User: The target is the quinol monooxygenase YgiN from Pseudomonadota: MILVTGSILARADCFDEVLRSCIEHVERSRQEPGCISHDVHVDCQNPMRLFFFEQWADEAALRTHFAVEGSKAFVKSLKGRIVETSGTKIYRTEEIAR

The starting binder is an antibody Fv: VH: QVHLVQSGAEVKEPGSSVTVSCKASGGFFFMLGFSWVRQAPGQGLEWMGGIAPFLDFTTSAQRFQGRVTFTADESTTTVYMDLSSLRSDDTAVYYCARDYGDFLAFLSRGKPSQFDSWGQGTLVTVSS VL: EIVMTQSPATLSLSSGERATLSCRASRSVGKELAWYQQKPGQAPRLLIYDASKRATGFSARFAGSGSGTEFTLTISSLQSEDSAIYYCQQHHSDSPRTFGQGTKVEIK

Backbone model:
């Protein structure tokens, strides 16, 4: 399984637009083959910060996700609207059995 | 660890064009940003521009605008630099280099961007 | 564009001496400054990033400092393998990346 995380700090004057774009991106991504989960969260200690948490079946599913026009359009829409980003972090992961 | 392997040396006539390839291995190719830096014999380093393949985004130094084109081929994990209208003062070693971070380095104005992996270099000689 | 000026052009020292290399920017670059080491016939190698952070694989003998327009690379005890050309490079977000002209360090 592939785990993906990332955060963006949105400008206050365009936060609602950024949040709407994030939600659209997450909802579209959930319909993609191999998407286990794709979620966006507001940081409760910094409400302008949005955190992404994604799980993908394998690397091929994630590579396909990056190639989707909707994904490219979403990332390009962030230009001029974010103050900072953590960047995208990608991990190979395995759930530890209980 | 990203590894960069470049195409071999070239000898060119003035007025012609050259394409230098840079094959990347390791990491997610889509996530990578690449820059091109050249070095004339006995001279320092000169940044030419770069590409973020995921974003279909390129940038070039003002000096090379209109003469340089950067492209990428995901299926071969290769980036290309095409330099046209070659002159004798284009004789140099051409390096590809990985920008630190991921494709967001081309979007973020506050993100540091240094070159943490370099290709071996490609000598391009433009005969006089 | 931001002009980077390095001094001296050549630094010739004995083994074990302290080398001090200077880099000046034509306008403030904050801490967005890197240093590279280049040996003859080789590609440049990242040495220092964010003005003072040492890249993996370099000895603690290498130290970077400075901010704004004035930056320094120090090699505390010069060894024969440190003979190279050292370049500073700014990557300030408002400007194309530019390099200094280099400082050649020689062991006599």
């Amino acid at each position: 399984m592939i785990l993906v995380t990332g955060s963006i700090l949105a400008r206050a004057d365009c936060f609602d637009e950024v949040l709407r774009s994030c939600i659209e991106h997450v909802e579209r991504s959930r319909q993609e083959p191999g998407c286990i989960s794709h979620d966006v969260h507001v940081d409760c200690q910094n409400p302008m910060r949005l955190f992404f948490f994604e799980q993908w079946a394998d690397e091929a599913a994630l590579r396909t996700h990056f190639a989707v026009e909707g994904s490219k359009a979403f990332v390009k829409s962030l230009k001029g609207r974010i103050v900072e980003t953590s960047g995208t972090k990608i991990y190979r992961t395995e759930e530890i059995a209980r | 660890q990203v590894h960069l392997v470049q195409s071999g040396a070239e000898v060119k006539e003035p007025g012609s064009s050259v394409t230098v390839s840079c094959k990347a291995s390791g990491g997610f190719f889509f996530m990578l940003g690449f820059s091109w830096v050249r070095q004339a014999p006995g001279q320092g380093l000169e940044w030419m521009g770069g590409i973020a393949p995921f974003l279909d985004f390129t940038t070039s130094a003002q000096r090379f605008q209109g003469r340089v084109t950067f492209t990428a081929d995901e299926s071969t994990t290769t980036v290309y630099m095409d330099l046209s209208s070659l002159r004798s003062d284009d004789t140099a070693v051409y390096y590809c280099a990985r920008d630190y971070g991921d494709f967001l380095a081309f979007l973020s104005r506050g993100k540091p961007s240094q070159f943490d992996s370099w290709g071996q270099g490609t000598l391009v000689t433009v005969s006089s | 564009e931001i002009v980077m000026t390095q001094s001296p052009a050549t630094l010739s020292l004995s083994s074990g001496e302290r080398a001090t290399l200077s880099c000046r920017a034509s306008r403030s670059v904050g801490k967005e400054l890197a240093w590279y080491q280049q040996k003859p016939g080789q590609a440049p190698r990242l040495l220092i990033y964010d003005a003072s952070k040492r890249a993996t694989g370099f000895s603690a003998r290498f130290a970077g400092s400075g901010s704004g327009t004035e930056f320094t690379l120090t090699i505390s005890s010069l060894q024969s393998e440190d003979s190279a050309i050292y370049y500073c490079q700014q990557h300030h977000s408002d400007s194309p990346r530019t390099f200094g002209q280099g400082t050649k360090v020689e062991i006599k």

Where do they meet?

Model: All structures and outcomes described here are computed, and none is measured. Numbering runs sequentially along each chain; H: and L: mark the antibody's heavy and light chains, and unprefixed residues belong to the target.

The site spans helices, strands and loops. In CDR-H1, H:Phe28 rests against Glu59, Leu62, Arg63 and Ile90, and H:Met31 against Phe66, Thr88 and Ile90. In CDR-H2, H:Phe54 meets Phe66, Lys72 and Val75. In CDR-H3, H:Asp102 hydrogen-bonds to the Thr88 backbone, while H:Phe103, H:Leu104 and H:Leu107 together cover Val75, Lys79, Thr85 and Gly87. Each candidate is compared with the parent sequence, meaning the best design so far.

User: What does H:F28E do?

Model: The modelled interaction gets weaker. The phenylalanine lies against Leu62, Ile90 and their neighbours, whereas the glutamate candidate cannot be placed reliably. A charged group probably suits this partly nonpolar patch poorly, especially near Glu59.

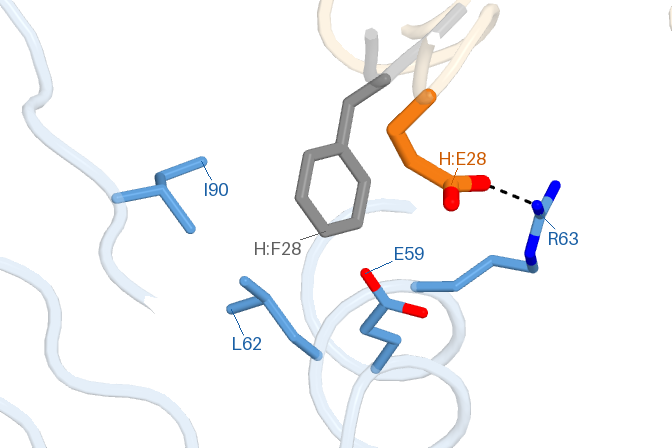
H:F28E is shown with the old side chain in gray, the new one in orange, and target Glu59, Leu62, Arg63 and Ile90 in blue. In every panel, a dashed line is a polar contact in that particular model; the discussion ignores those that don't recur across predictions.

User: What about H:L55E, H:D56Y and H:D102G together?

Model: This candidate is inferior by the score. In the parent sequence, H:Leu55 only grazes Val75 and Lys76, H:Asp56 grazes Lys76, and H:Asp102 bonds to the Thr88 backbone. Losing that bond may matter, but with an uncertain pose and simultaneous changes, the cause stays open.

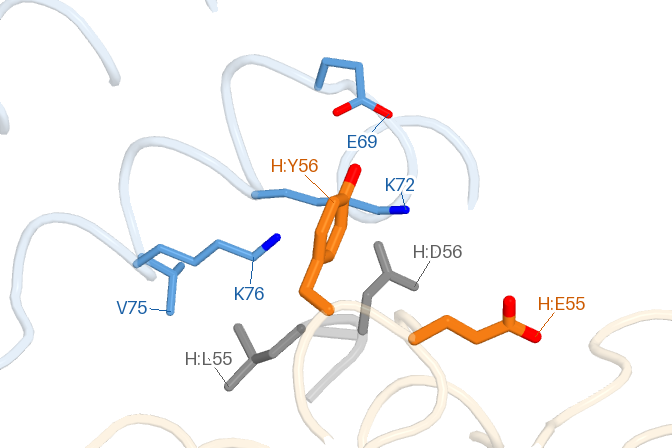
H:D56Y and H:L55E are laid onto the earlier design's pose beside Glu69, Lys72, Val75 and Lys76.

User: How do H:F54M, H:F57E and H:A105H fare?

Model: The modelled interaction gets much stronger, and this becomes the parent sequence. H:Met54 keeps Lys72 and Val75 while trading Phe66 for Ser71. The other positions previously had no stable contact; now H:Glu57 forms a salt bridge with Lys79, and H:His105 leans on Thr85. Elsewhere, H:Leu107 reaches Leu78 and H:Ser108 bonds to the Val83 backbone. Charge pairing and wider strand coverage plausibly help, though no single change can take the credit.

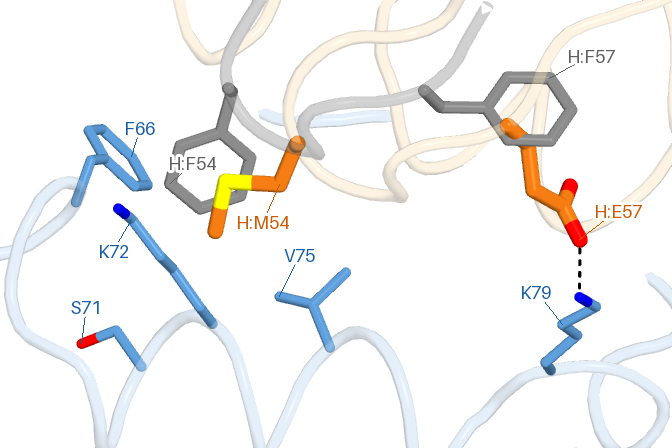
H:F54M and H:F57E appear with Phe66, Ser71, Lys72, Val75 and Lys79.

User: And H:F103L, in CDR-H3?

Model: By the score it is inferior. Phenylalanine touches both Phe66 and Val75 in the parent sequence, but leucine keeps only Val75. H:Glu57 also loses its packing against Lys79, and gains elsewhere, including a salt bridge from framework H:Glu74 to Lys72, do not compensate. The ring's reach to Phe66 seems useful.

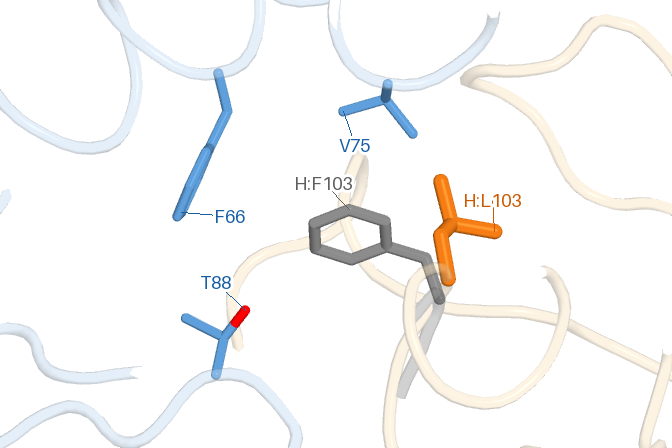
H:F103L is drawn beside Phe66, Val75 and Thr88.

User: What happens with H:M31F, H:F103Q and H:L104Y?

Model: They weaken the modelled interaction. H:Phe31 keeps methionine's partners, and H:Tyr104 retains Thr85 while exchanging Gly87 for Val75 and Leu78. H:Gln103 loses Phe66, and the bond from H:Ser108 to Val83 disappears. The loss at H:103 echoes the leucine result, although its share is not isolated here.

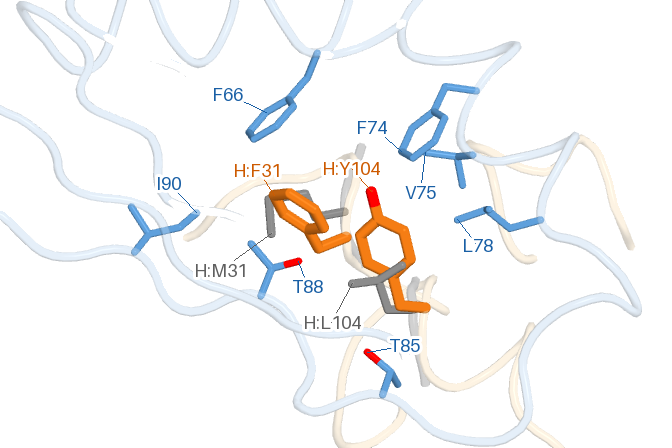
H:L104Y and H:M31F are shown among Phe66, Phe74, Val75, Leu78, Thr85, Thr88 and Ile90.

User: What does H:D102G do alone?

Model: The candidate is far inferior by the score. Aspartate sits against Gly87 and hydrogen-bonds with Thr88, including its backbone; glycine makes no lasting contact. Along the same loop, H:Phe103 loses Phe66, H:His105 loses Thr85 and H:Ser108 loses Val83. This suggests that the aspartate holds CDR-H3 in position, which flexible glycine cannot do.

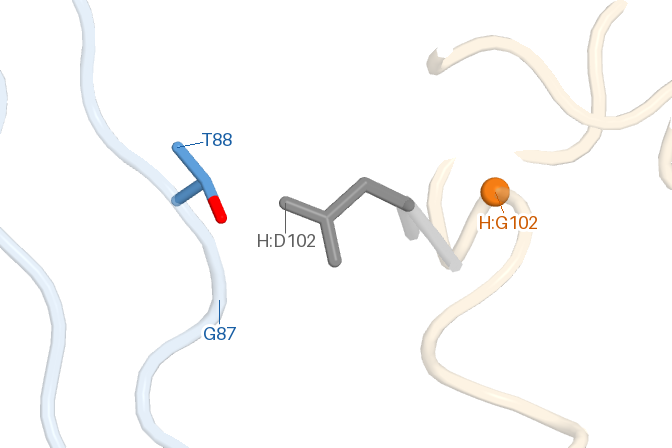
H:D102G appears next to Gly87 and Thr88.

User: How about H:F28W, H:L55Q and H:D56K?

Model: The modelled interaction becomes much weaker. Tryptophan loses phenylalanine's contact with Arg63, H:Gln55 gives up Val75, and H:Lys56 finds no steady partner where aspartate brushed Lys76. The H:Gly27 backbone bond to Arg63 also goes, as does some neighbouring CDR-H2 packing. Extra bulk at H:28 and a positive charge near Lys76 are both plausible causes.

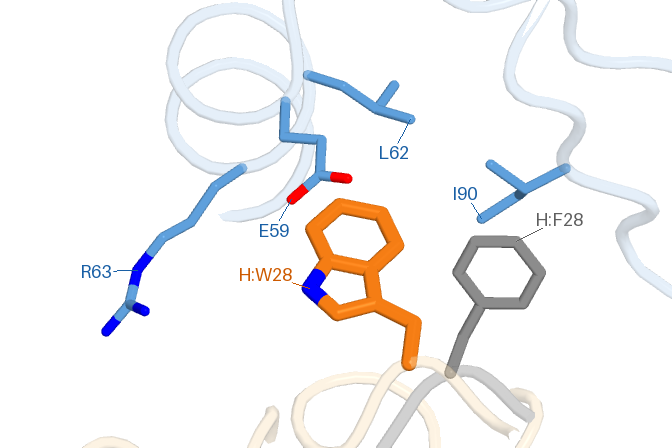
H:F28W is shown with Glu59, Leu62, Arg63 and Ile90, with the old binder laid onto the new pose.

User: What comes of H:S108V, in CDR-H3?

Model: It is superior by the score and is carried forward. Serine's hydrogen bond to the Val83 backbone gives way to valine packing against Ile82, Val83 and Thr85, and H:Leu107 also gains Ile82. This stretch of the target apparently rewards a small, branched, nonpolar side chain more than that polar bond.

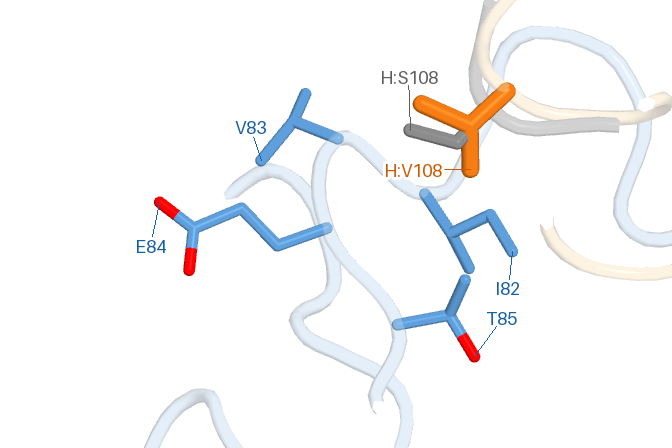
H:S108V is drawn with Ile82, Val83, Glu84 and Thr85.

User: And H:M31L?

Model: The modelled interaction is essentially unchanged, so methionine stays. Leucine keeps Phe66 but no longer reaches Thr88 or Ile90, which suggests that those contacts add little from this position.

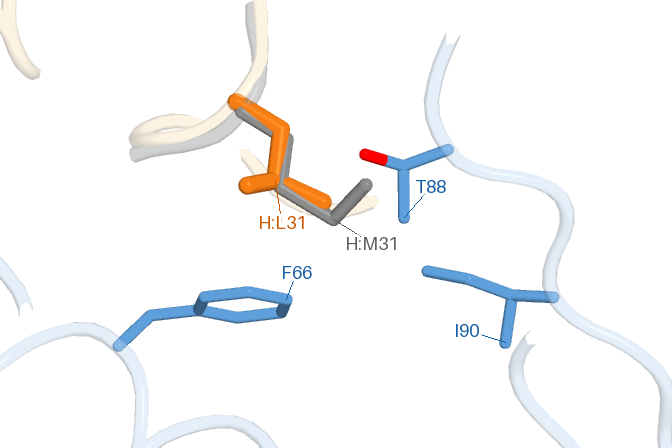
H:M31L appears beside Phe66, Thr88 and Ile90.

User: What is the effect of H:H105D?

Model: The modelled interaction gets weaker. Histidine rests on Thr85, whereas aspartate only skims Thr85 and Gly87. The shorter side chain probably covers less of the strand and brings a charge with no partner.

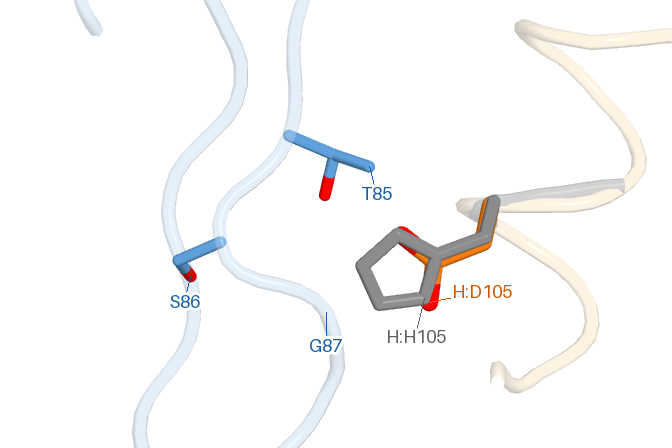
H:H105D is shown against Thr85, Ser86 and Gly87.

User: How does H:D102S compare?

Model: It comes out inferior by the score. Serine makes only glancing contact with Thr88, giving up the backbone bond and the Gly87 packing, and H:Phe103 loses Phe66. A small hydroxyl seems unable to replace the carboxylate.

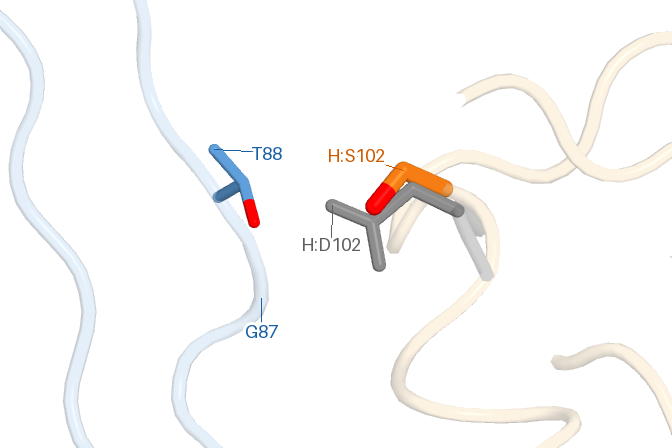
H:D102S is drawn next to Gly87 and Thr88.

User: What about H:F30L, H:E57R and H:L107F, one in each heavy-chain CDR?

Model: Together they make the modelled interaction weaker. H:Leu30 keeps Phe66 and swaps Lys72 for Ala67. H:Arg57 loses the salt bridge to Lys79, and H:Phe107 holds Leu78 and Lys79 but drops Ile82. A salt bridge that H:Asp56 makes with Lys76 in the parent sequence also goes. Reversing a charge beside these lysines is a likely cost, but the changes are not separated.

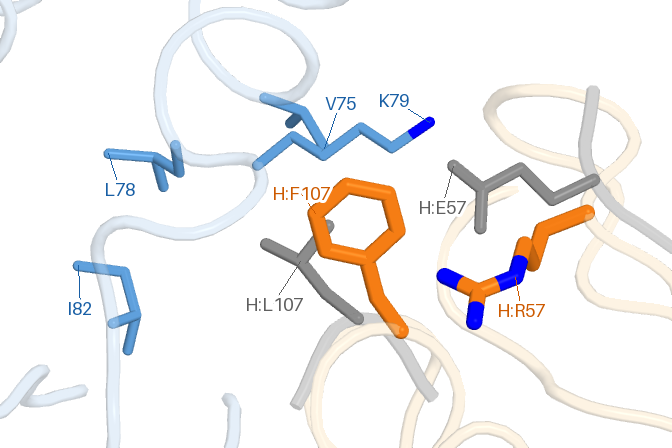
H:L107F and H:E57R appear with Val75, Leu78, Lys79 and Ile82.

User: And H:D102Q?

Model: This is far inferior by the score. Glutamine retains Gly87 and the Thr88 backbone bond and even adds packing against Thr88, while H:Glu57 loses its packing with Lys79. The contacts do not explain so large a drop. Taken with glycine and serine, the result suggests that aspartate's charge and length matter beyond the hydrogen bond itself.

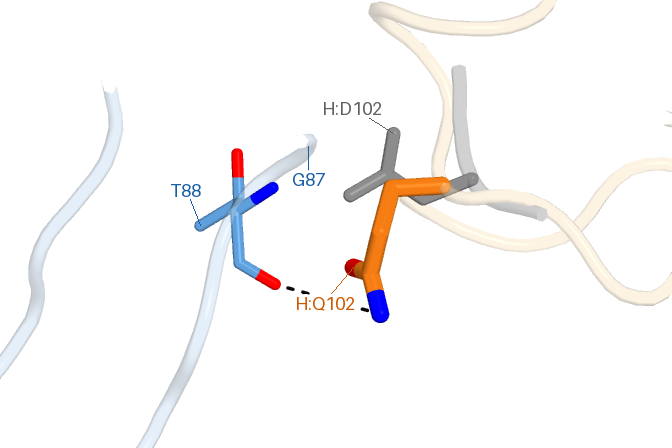
H:D102Q is shown beside Gly87 and Thr88.

User: What does H:F30Y do in CDR-H1?

Model: It is about level by the score and is not kept. Tyrosine stays on Phe66 and touches Ala67 in place of Lys72. Its added hydroxyl makes no evident hydrogen bond to the target.

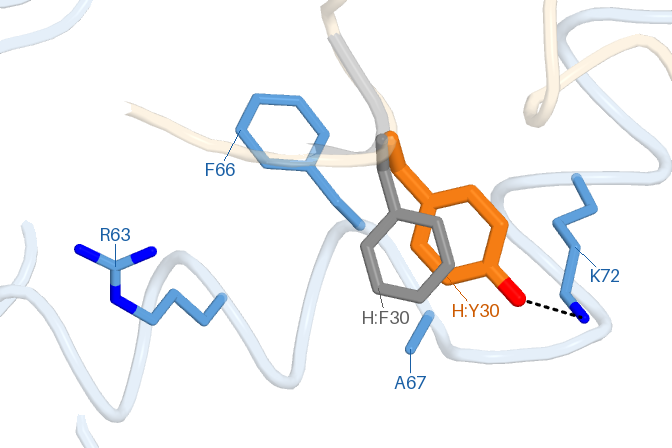
H:F30Y is drawn with Arg63, Phe66, Ala67 and Lys72.

User: And H:F30L alone?

Model: The modelled interaction gets stronger, and the change joins the parent sequence. Leucine keeps Phe66 and trades Lys72 for Ala67, while H:Leu55 gains Val75. Tyrosine makes the same trade without benefit, so a smaller aliphatic side chain may simply fit better. The earlier loss with H:F30L therefore probably comes from H:E57R, H:L107F or both.

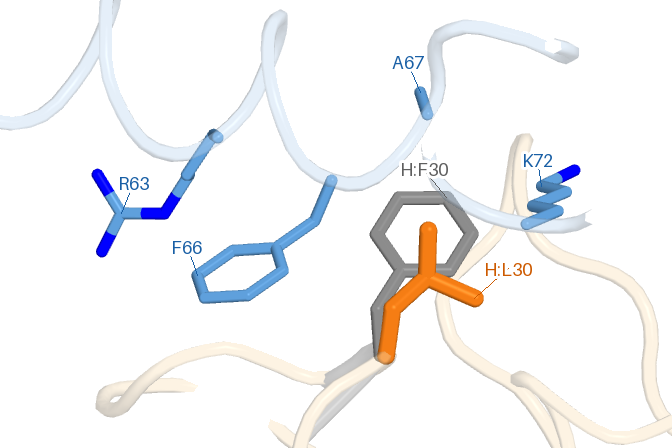
H:F30L appears among Arg63, Phe66, Ala67 and Lys72.

User: How do H:G27K, H:F28Y and H:L107D fare?

Model: The modelled interaction is much weaker. H:Lys27 replaces glycine's backbone bond to Arg63 with a salt bridge to Glu59, but sits near the like charge of Arg92. H:Tyr28 keeps the ring's contacts, adding Phe66 and a hydrogen bond to Glu59. H:Asp107 retains Lys79 but loses Leu78 and Ile82, and the H:Asp56 bridge to Lys76 breaks. Repulsion and lost nonpolar packing may outweigh the new polar contacts, though no change is tested alone.

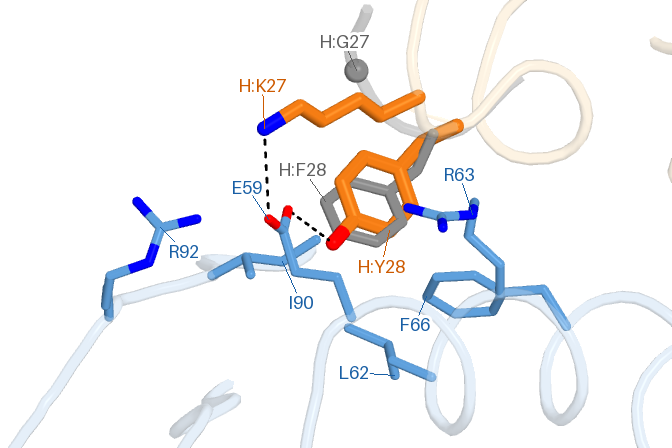
H:F28Y and H:G27K are shown with Glu59, Leu62, Arg63, Phe66, Ile90 and Arg92.

User: Which design is best overall?

Model: It is the one carrying H:F30L, H:F54M, H:F57E, H:A105H and H:S108V: VH: QVHLVQSGAEVKEPGSSVTVSCKASGGFFLMLGFSWVRQAPGQGLEWMGGIAPMLDETTSAQRFQGRVTFTADESTTTVYMDLSSLRSDDTAVYYCARDYGDFLHFLVRGKPSQFDSWGQGTLVTVSS VL: EIVMTQSPATLSLSSGERATLSCRASRSVGKELAWYQQKPGQAPRLLIYDASKRATGFSARFAGSGSGTEFTLTISSLQSEDSAIYYCQQHHSDSPRTFGQGTKVEIK

It is far superior to the start by the score, and its interface is predicted with confidence.

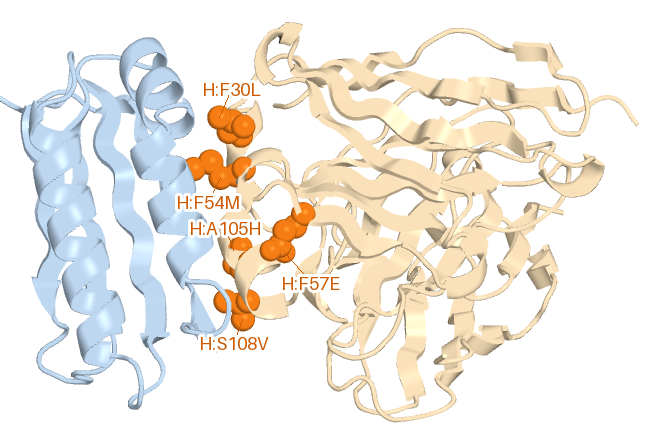
The whole final complex shows the target in pale blue and the binder in pale orange, with side chains that differ from the start as orange spheres.

User: What does this target want from a binder?

Model: The predictions favor a nonpolar heavy-chain surface with well-placed acidic residues. H:Phe28 covers Leu62 and Ile90, while H:Leu30, H:Met31, H:Met54 and aromatic H:Phe103 gather around Phe66, the last two also reaching Val75. Leucine does about as well at H:31. H:Leu104, H:His105, H:Leu107 and H:Val108 cover the stretch from Leu78 to Gly87.

Among polar contacts, they favor aspartate at H:102, bonded to the Thr88 backbone, and the best design pairs H:Asp56, H:Glu57 and H:Glu74 with Lys76, Lys79 and Lys72 respectively.

They disfavor replacing H:Asp102, removing the ring at H:103, and placing acids at H:28 or H:105. On the less certain evidence of combined changes, they also disfavor positive charges at H:27, H:56 or H:57, tryptophan at H:28, and an aromatic or acidic side chain at H:107.